Designing a Minibinder for a Flavin Reductase

The target is a flavin reductase family protein from Mycobacteriales, possibly a single domain of it. The site combines helices, strands and loops, and offers aromatic side chains, charged groups and exposed backbone. Every structure and binding effect described here is computed, and none has been measured.

Target sequence: MISVDSQPVHRQLRACMAEFPTGVTVVTTVGGDGVPRGSTANAVTSLSLHPPLLTVYFGQTSATLAAVRQSGTFAVNILAAAQSEVASAFAVTDDPTAWDNCAASEGPLGVPLIDGCVAWLACRVEDYLPGGDHQIVVGEVIATGRLSDACEPLIFHRGGFR

Starting binder, 90 residues: MSYEDIKRLLREGFTPEEKKIFYDFFISLSGGNFVAEDMVDSLFIDDDPDNEDAVNFLYRNLRLTDEGRKGIEGDPELFKQYKKLVKLLR

Predicted structure:
């Protein structure tokens, strides 16, 4: 039996936040073993312009977070509407077959850039902050790229892509 | 197991105990990933079997590759939940 007969605050939080539409990214890096890793993330926020900072939230046991800690670098790959299968593939922790769903190239700082994205940002880790069962990673933006304005972004809302 | 089999099972085929086995496995497989957890919750908590993206997420992850299976086997708690799921599906 799923234990959801009462609505504890964390269930209410999830339900309410599901109403808030977000963009969708895959955060990518290469760990100390030279193996590329990535995780789908919608909890990504611009933080500062001077200096240029953003935040990403990882689950504490994320293999991608572990790789980010080793490398000190990562890319935020902002997905296009046509890339929902990429988003689904990278939503599972440490599944190397996720890379079968996209082509990638080496970007600044050696970070993987997923082909076809609306935009990407290459980052150096600036700080790690506690966030309960997640880790907040503050990244300093070192380099960016964008595709043309004709590319529609992938949106996540109520557990689905559009 | 086909995509349509999963949809049928979500609508009609699970007892509460069977639902819990699926939910526990996929939540654990999600590993704290918000997107994955929201997809899983849409099916099992919000009871929305018409969420095609979430159904597709389950479908892909029920069709584990050798590499995906190795990841599950390397996590004893996840492997325990996986074994319950496989037994249910046979």
């Amino acid at each position: 039996m799923i234990s959801v007969d009462s609505q504890p605050v964390h269930r209410q939080l999830r339900a309410c936040m599901a109403e808030f539409p977000t963009g969708v990214t895959v955060v990518t890096t290469v760990g100390g073993d030279g193996v590329p890793r990535g995780s789908t993330a919608n909890a990504v926020t611009s933080l500062s312009l001077h200096p240029p900072l953003l935040t990403v939230y990882f689950g504490q046991t994320s293999a991608t977070l572990a790789a980010v800690r080793q490398s000190g670098t990562f890319a935020v790959n902002i997905l296009a509407a046509a890339q929902s299968e990429v988003a689904s593939a990278f939503a599972v922790t440490d599944d190397p077959t996720a890379w079968d769903n996209c082509a990638a190239s080496e970007g600044p700082l050696g970070v993987p850039l997923i082909d076809g994205c609306v935009a990407w940002l290459a980052c150096r880790v600036e700080d790690y902050l506690p966030g309960g069962d997640h880790q907040i990673v503050v990244g300093e933006v070192i380099a960016t790229g964008r595709l043309s304005d004709a590319c529609e972004p992938l949106i996540f809302h109520r557990g689905g892509f559009r | 197991m086909s995509y349509e089999d999963i949809k049928r099972l979500l609508r009609e085929g699970f007892t509460p105990e069977e639902k819990k086995i699926f939910y526990d496995f996929f939540i654990s497989l999600s590993g704290g990933n918000f997107v994955a957890e929201d997809m899983v919750d849409s099916l099992f908590i919000d009871d929305d079997p018409d969420n095609e993206d979430a159904v597709n997420f389950l479908y892909r992850n029920l069709r584990l590759t050798d590499e995906g299976r190795k990841g599950i086997e390397g996590d004893p708690e996840l492997f325990k939940q996986y074994k319950k799921l496989v037994k249910l599906l046979r």

Each candidate makes several mutations in the template, the best design so far. Mutated residues always belong to the binder, and the partners they touch belong to the target.

Problem. What follows from Pro16 to Leu, Tyr23 to Ile and Phe57 to Ile? Pro16 has no steady partner, Tyr23 hydrogen-bonds to Arg11, and Phe57 rests against Ala91 and Val92.

Solution. The candidate comes out far behind in the prediction, with no reliable placement on the target. Isoleucine offers neither a hydroxyl nor a broad ring, so either aromatic loss could matter.

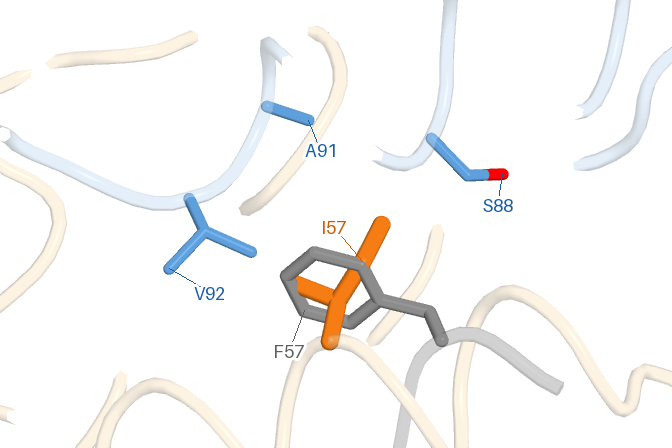
Phe57 to Ile near target Ser88, Ala91 and Val92, with the old side chain gray, the new one orange and target residues blue. The close-ups each come from a single predicted structure, whose polar contacts are dashed; the text follows the consensus of the predictions, so the two can differ.

Problem. How about Asn33 to Lys, Phe44 to Tyr and Asn51 to Gln? Asn33 hydrogen-bonds to the Thr40 backbone and touches Ala91, Asn51 bonds to the Gly159 backbone, and Phe44 has no lasting contact.

Solution. Predicted binding weakens sharply, and the binder's position becomes uncertain. Backbone hydrogen bonds demand precise reach, which the longer side chains may overshoot.

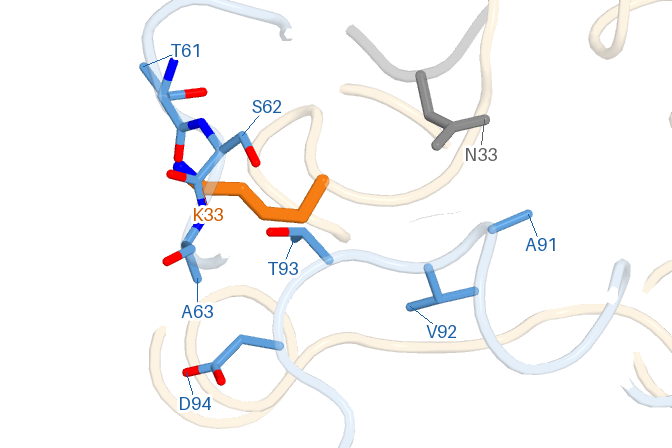
Asn33 to Lys, overlaid on the earlier pose, near target Thr61, Ala91 and Thr93.

Problem. Consider Lys19 to Ile, Asp53 to Leu and Phe57 to Tyr. Lys19 has no regular partner, Asp53 lies against Gly160 and Phe161 and bonds to the latter's backbone, and Phe57 covers Ala91 and Val92. What happens?

Solution. This one falls far behind in the prediction, without a dependable docking arrangement. Leucine cannot hydrogen-bond through its side chain, and tyrosine brings a hydroxyl to a nonpolar patch; either might be costly.

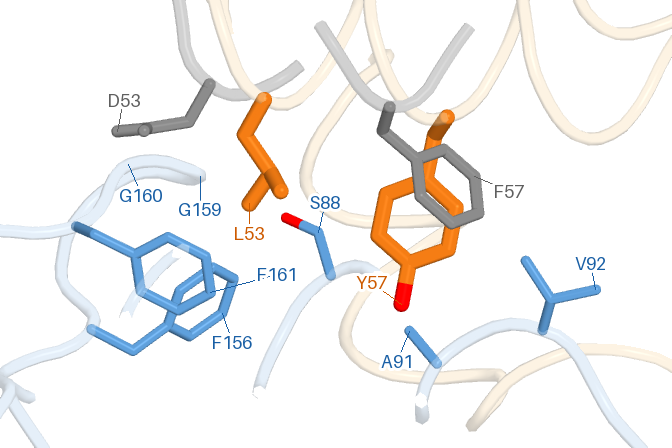
Asp53 to Leu and Phe57 to Tyr near target Ala91, Val92, Gly160 and Phe161.

Problem. What of Tyr23 to Thr, Leu29 to Phe and Asp53 to Ile? Tyr23 bonds to Arg11, Leu29 grazes Val92 and Thr93, and Asp53 meets Gly160 and Phe161.

Solution. Binding is predicted to weaken greatly, and no trustworthy complex emerges. A larger hydrophobic residue at 53 is again a suspect, though Tyr23 is also lost again.

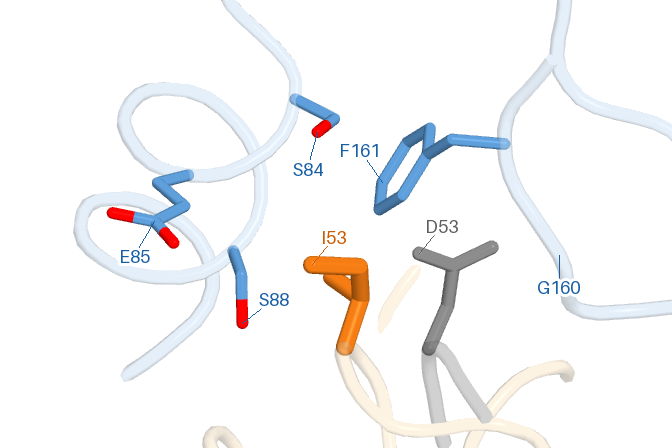
Asp53 to Ile near target Glu85, Gly160 and Phe161.

Problem. Take Asp53 to Ser, Leu64 to Val and Thr65 to Ser. Asp53 holds the Phe161 backbone, Leu64 has no steady contact, and Thr65 brushes Thr97. Which way does this go?

Solution. The candidate comes out ahead in the prediction and becomes the template. Ser53 keeps the contacts with Gly160 and Phe161, Val64 meets Val92 and Asp95, and Ser65 has no regular partner. Binder Arg60 gains packing on Val92 and a salt bridge to Asp95, while binder Arg69 bonds to the Thr93 backbone. The smaller side chains may let the binder settle closer, though their separate effects are unknown.

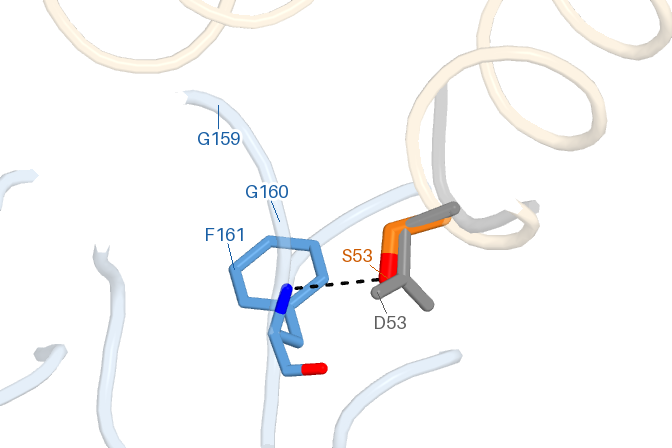
Asp53 to Ser near target Gly159, Gly160 and Phe161.

Problem. What do Glu37 to Asn, Asp41 to Glu and Asn51 to Phe do? Both acids form salt bridges with Arg14, and Asn51 bonds to the Gly159 backbone.

Solution. They are predicted to weaken binding greatly. Glu41 bridges to both Arg11 and Arg14, but Asn37 only skims Arg14, Phe51 finds no steady partner, and binder Met39 leaves Gly159. The added charge pairing apparently cannot repay these losses.

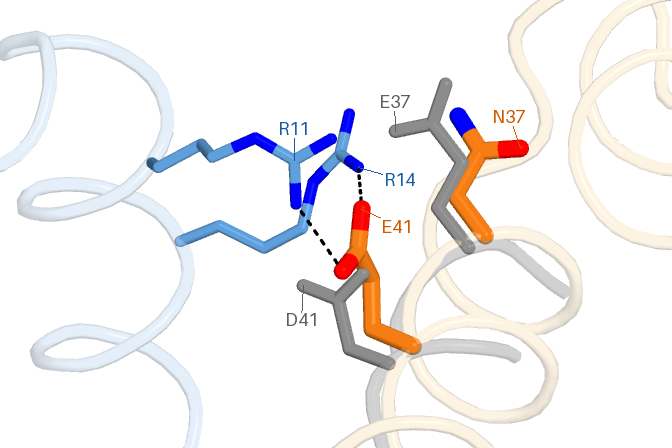
Asp41 to Glu and Glu37 to Asn near target Arg11 and Arg14.

Problem. Next come Ser30 to Ala, Gly68 to Met and Val86 to Met. Ser30 lightly touches Thr93, and the others have no lasting contacts. Does the prediction move?

Solution. It stays about level, and the template stands. Met68 reaches Asp95, Ala30 grazes Ala91, and Met86 makes no steady contact. Packing grows around Ala91 and Val92, but binder Leu29 loses its hydrogen bond to Thr93 and binder Tyr23 its bond to Arg14, so the changes may cancel.

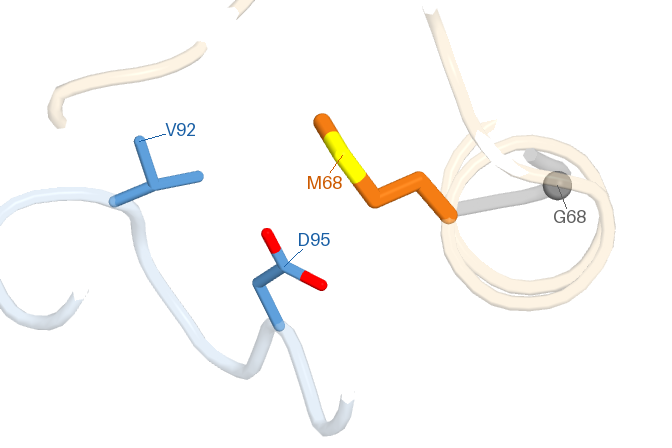
Gly68 to Met near target Val92 and Asp95, with the old binder overlaid on the new pose.

Problem. What results from Val35 to Thr, Glu37 to Asn and Arg69 to Thr? Val35 nestles among Thr40, Asn42, Phe156 and Phe161, Glu37 pairs with Arg14, and Arg69 bonds to the Thr93 backbone.

Solution. The candidate comes out behind in the prediction. Thr35 keeps most of the packing and hydrogen-bonds to Asn42, but Asn37 loses Arg14 and Thr69 merely brushes Asp95 and Thr97. Those lost polar links, or a hydroxyl beside aromatic rings, could explain the decline.

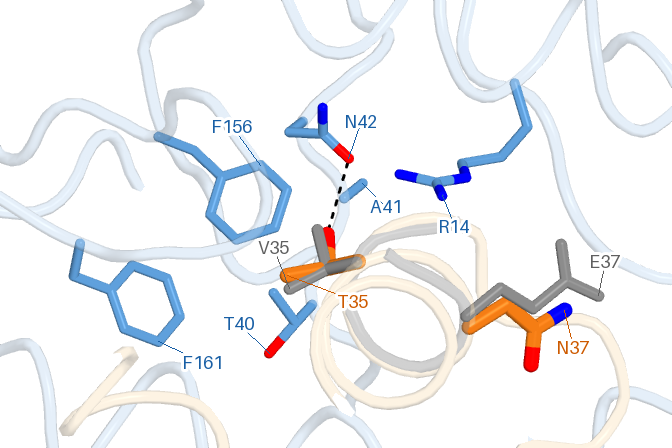
Val35 to Thr and Glu37 to Asn near target Arg14, Asn42, Phe156 and Phe161.

Problem. Suppose we make Ile27 to Met, Leu29 to Ile and Ser53 to Asp. Ile27 grazes Arg14, Leu29 has a backbone hydrogen bond with Thr93, and Ser53 meets Gly160 and Phe161. How does it fare?

Solution. Predicted binding weakens. All three positions keep their contacts, yet binder Arg60 loses its salt bridge to Asp95. That bridge arrived alongside Ser53, hinting that serine suits the arrangement better, although the local contacts do not explain why.

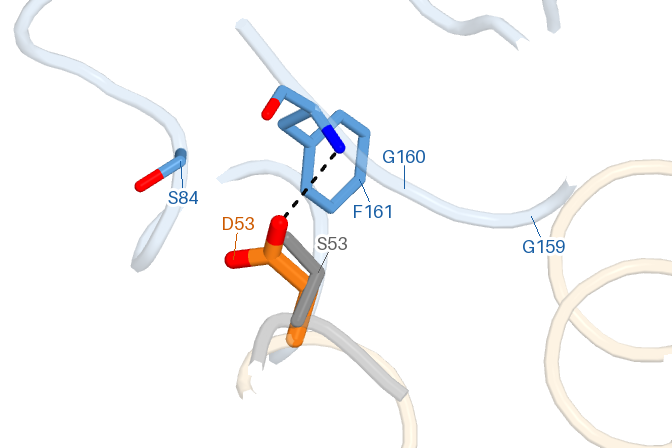
Ser53 to Asp near target Gly159, Gly160 and Phe161.

Problem. What about Asp41 to Tyr, Arg63 to Thr and Val64 to Tyr? Asp41 pairs with Arg14, Arg63 skims Thr97, and Val64 sits against Val92 and Asp95.

Solution. The prediction is essentially unchanged, so the template stays. Tyr41 lies against Arg14, Thr63 has no steady partner, and Tyr64 only brushes Thr97. An aromatic ring may substitute for the salt bridge, and new packing by binder Leu29, Asn33 and Ala36 may offset other losses.

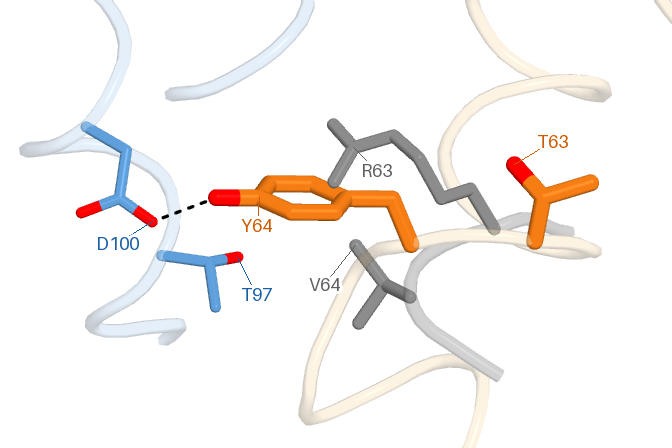
Val64 to Tyr and Arg63 to Thr near target Thr97 and Asp100, with the old binder overlaid on the new pose.

Problem. Now try Phe34 to Met, Ser53 to Tyr and Ala54 to Val. Phe34 presses against Ala43 and His134, Ser53 holds the Phe161 backbone, and Ala54 just reaches Gly159. What is the effect?

Solution. The candidate lands far behind in the prediction and cannot be placed with confidence. Methionine gives up a flat packing face, while the larger residues at 53 and 54 may crowd the target's chain end.

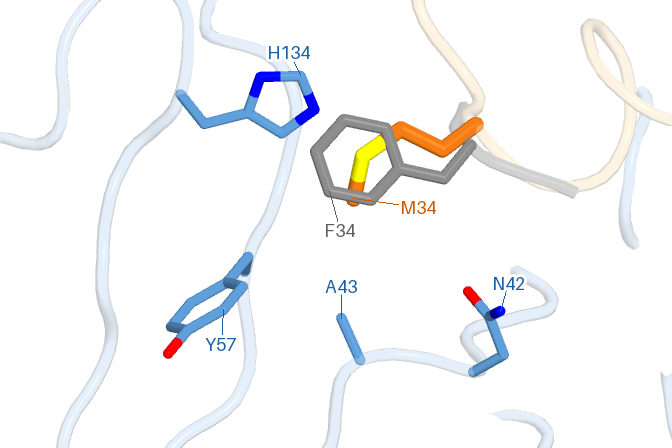
Phe34 to Met near target Ala43, Tyr57 and His134.

Problem. How do Gly68 to Met, Gly71 to Val and Val86 to Met perform? None of the old residues steadily touches the target.

Solution. They are predicted to strengthen binding, and all three enter the template. Met68 spreads across Val92, Thr93 and Asp95, Val71 grazes Thr93, Asp94 and Pro96, and Met86 still has no steady contact. Binder Leu29 packs against Val92 and bonds backbone to backbone with Thr93. Both methionines appeared in a level candidate, so the difference lies in adding Val71, keeping Ser30, or both. Fuller coverage of this target loop is a plausible reason.

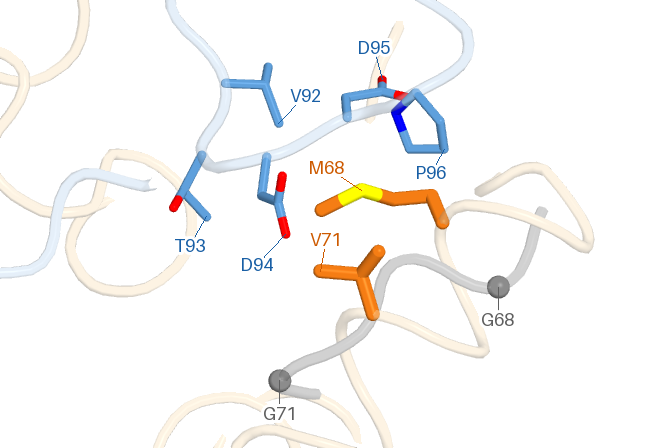
Gly68 to Met and Gly71 to Val along target Val92 through Pro96, with the old binder overlaid on the new pose.

Problem. What comes of Asp5 to Glu, Ile6 to Leu and Asp46 to Tyr? These positions also lack regular partners.

Solution. The candidate roughly ties in the prediction and is not adopted. Glu5 and Leu6 gain no contacts, and Tyr46 reaches Ala15 while binder Met68 slips off Thr93. This peripheral packing seems to add little.

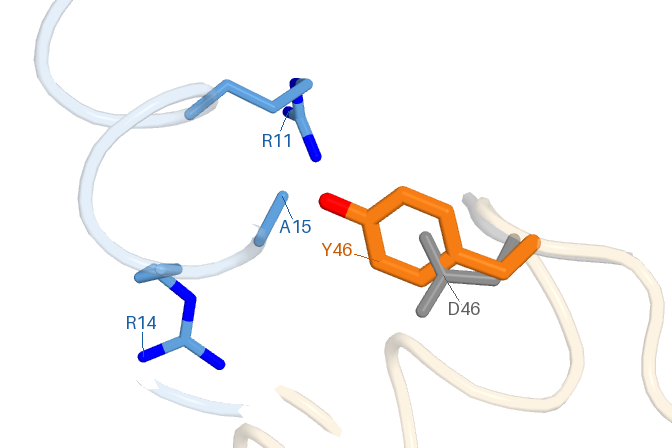
Asp46 to Tyr near target Arg11, Arg14 and Ala15.

Problem. Consider Phe34 to Tyr, Val35 to Phe and Ala36 to Glu. Phe34 meets Ala43 and His134, Val35 sits by Phe156 and Phe161, and Ala36 touches Ala91. What should we expect?

Solution. Predicted binding drops steeply, leaving no credible placement. Three adjacent interface residues all grow, one gaining a charge, which probably overfills a close fit.

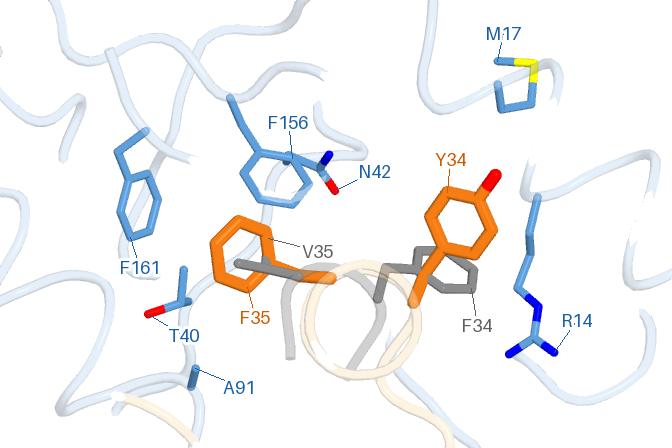
Val35 to Phe and Phe34 to Tyr near target Thr40, Asn42, Phe156 and Phe161.

Problem. Where do Asp38 to Ser, Ser53 to Asp and Met68 to Lys lead? Asp38 pairs with Arg14 and touches Phe156, Ser53 meets Gly160 and the Phe161 backbone, and Met68 covers Val92, Thr93 and Asp95.

Solution. This candidate comes out behind in the prediction. Ser38 keeps only Phe156, Asp53 retains the backbone bond, and Lys68 trades broad packing for a salt bridge with Asp95. An exposed ion pair may be poor compensation, though the other mutations could contribute.

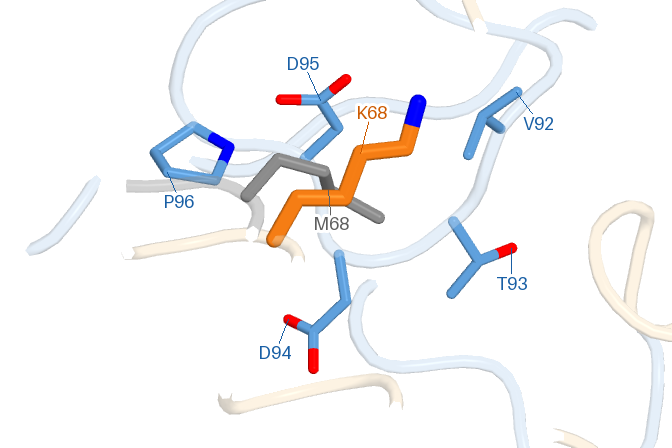
Met68 to Lys near target Val92, Thr93 and Asp95.

Problem. What happens with Leu29 to Ile, Ser30 to Asn and Val35 to Ile? Leu29 holds Val92 and the Thr93 backbone, Ser30 grazes Ala91 and Thr93, and Val35 sits among Thr40, Asn42, Phe156 and Phe161.

Solution. Binding is predicted to weaken greatly. Ile35 adds Ala41, and Ile29 and Asn30 both hydrogen-bond with Thr93. However, Ile29 no longer packs against Val92, and binder Asn33 and Ala36 leave Ala91. Extra bulk may shift the binder, though the contacts hardly explain so large a drop.

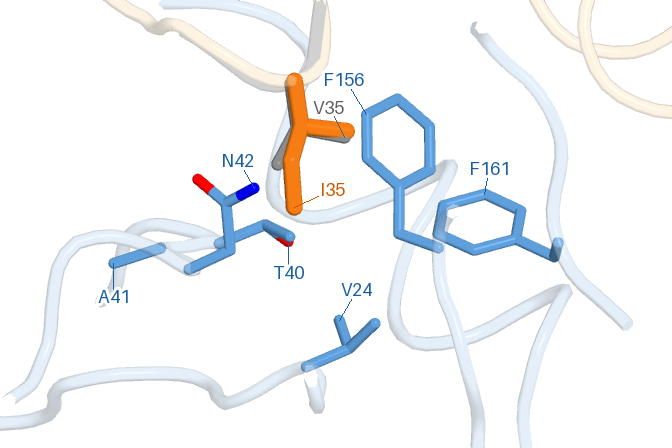
Val35 to Ile near target Thr40, Ala41, Phe156 and Phe161.

The best design carries Asp53 to Ser, Leu64 to Val, Thr65 to Ser, Gly68 to Met, Gly71 to Val and Val86 to Met. It comes out far ahead of the start in the prediction, with a confidently modelled interface.

Final binder: MSYEDIKRLLREGFTPEEKKIFYDFFISLSGGNFVAEDMVDSLFIDDDPDNESAVNFLYRNLRVSDEMRKVIEGDPELFKQYKKLMKLLR

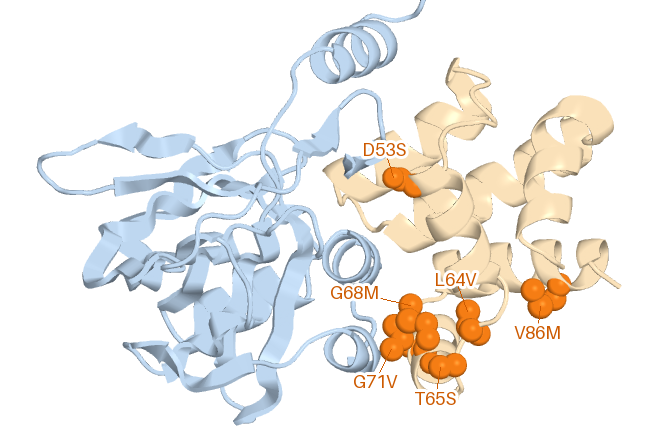
The final complex, with the target pale blue, the binder pale orange and side chains that differ from the start as orange spheres.

What does this target want? Since mutations came in groups, each preference is an inference. The predictions favor a close-fitting nonpolar center: binder Phe34 against target Ala43 and His134, and compact Val35 with Met39 against Phe156 and Phe161. They also favor hydrophobic cover around target Val92 from binder Leu29, Phe57 and Met68, with Val71 near the same loop.

Exposed target backbone suits short polar side chains: binder Asn33 at Thr40, Asn51 at Arg158 and Gly159, and Ser53 at Phe161. Binder Asp38 and Asp41 complement target Arg14, though 41 appears to tolerate tyrosine, and binder Arg60 pairs with target Glu85.

The predictions argue against bulky residues at binder position 53, enlarging Val35, replacing the backbone-binding asparagines, or giving up established packing for a new salt bridge.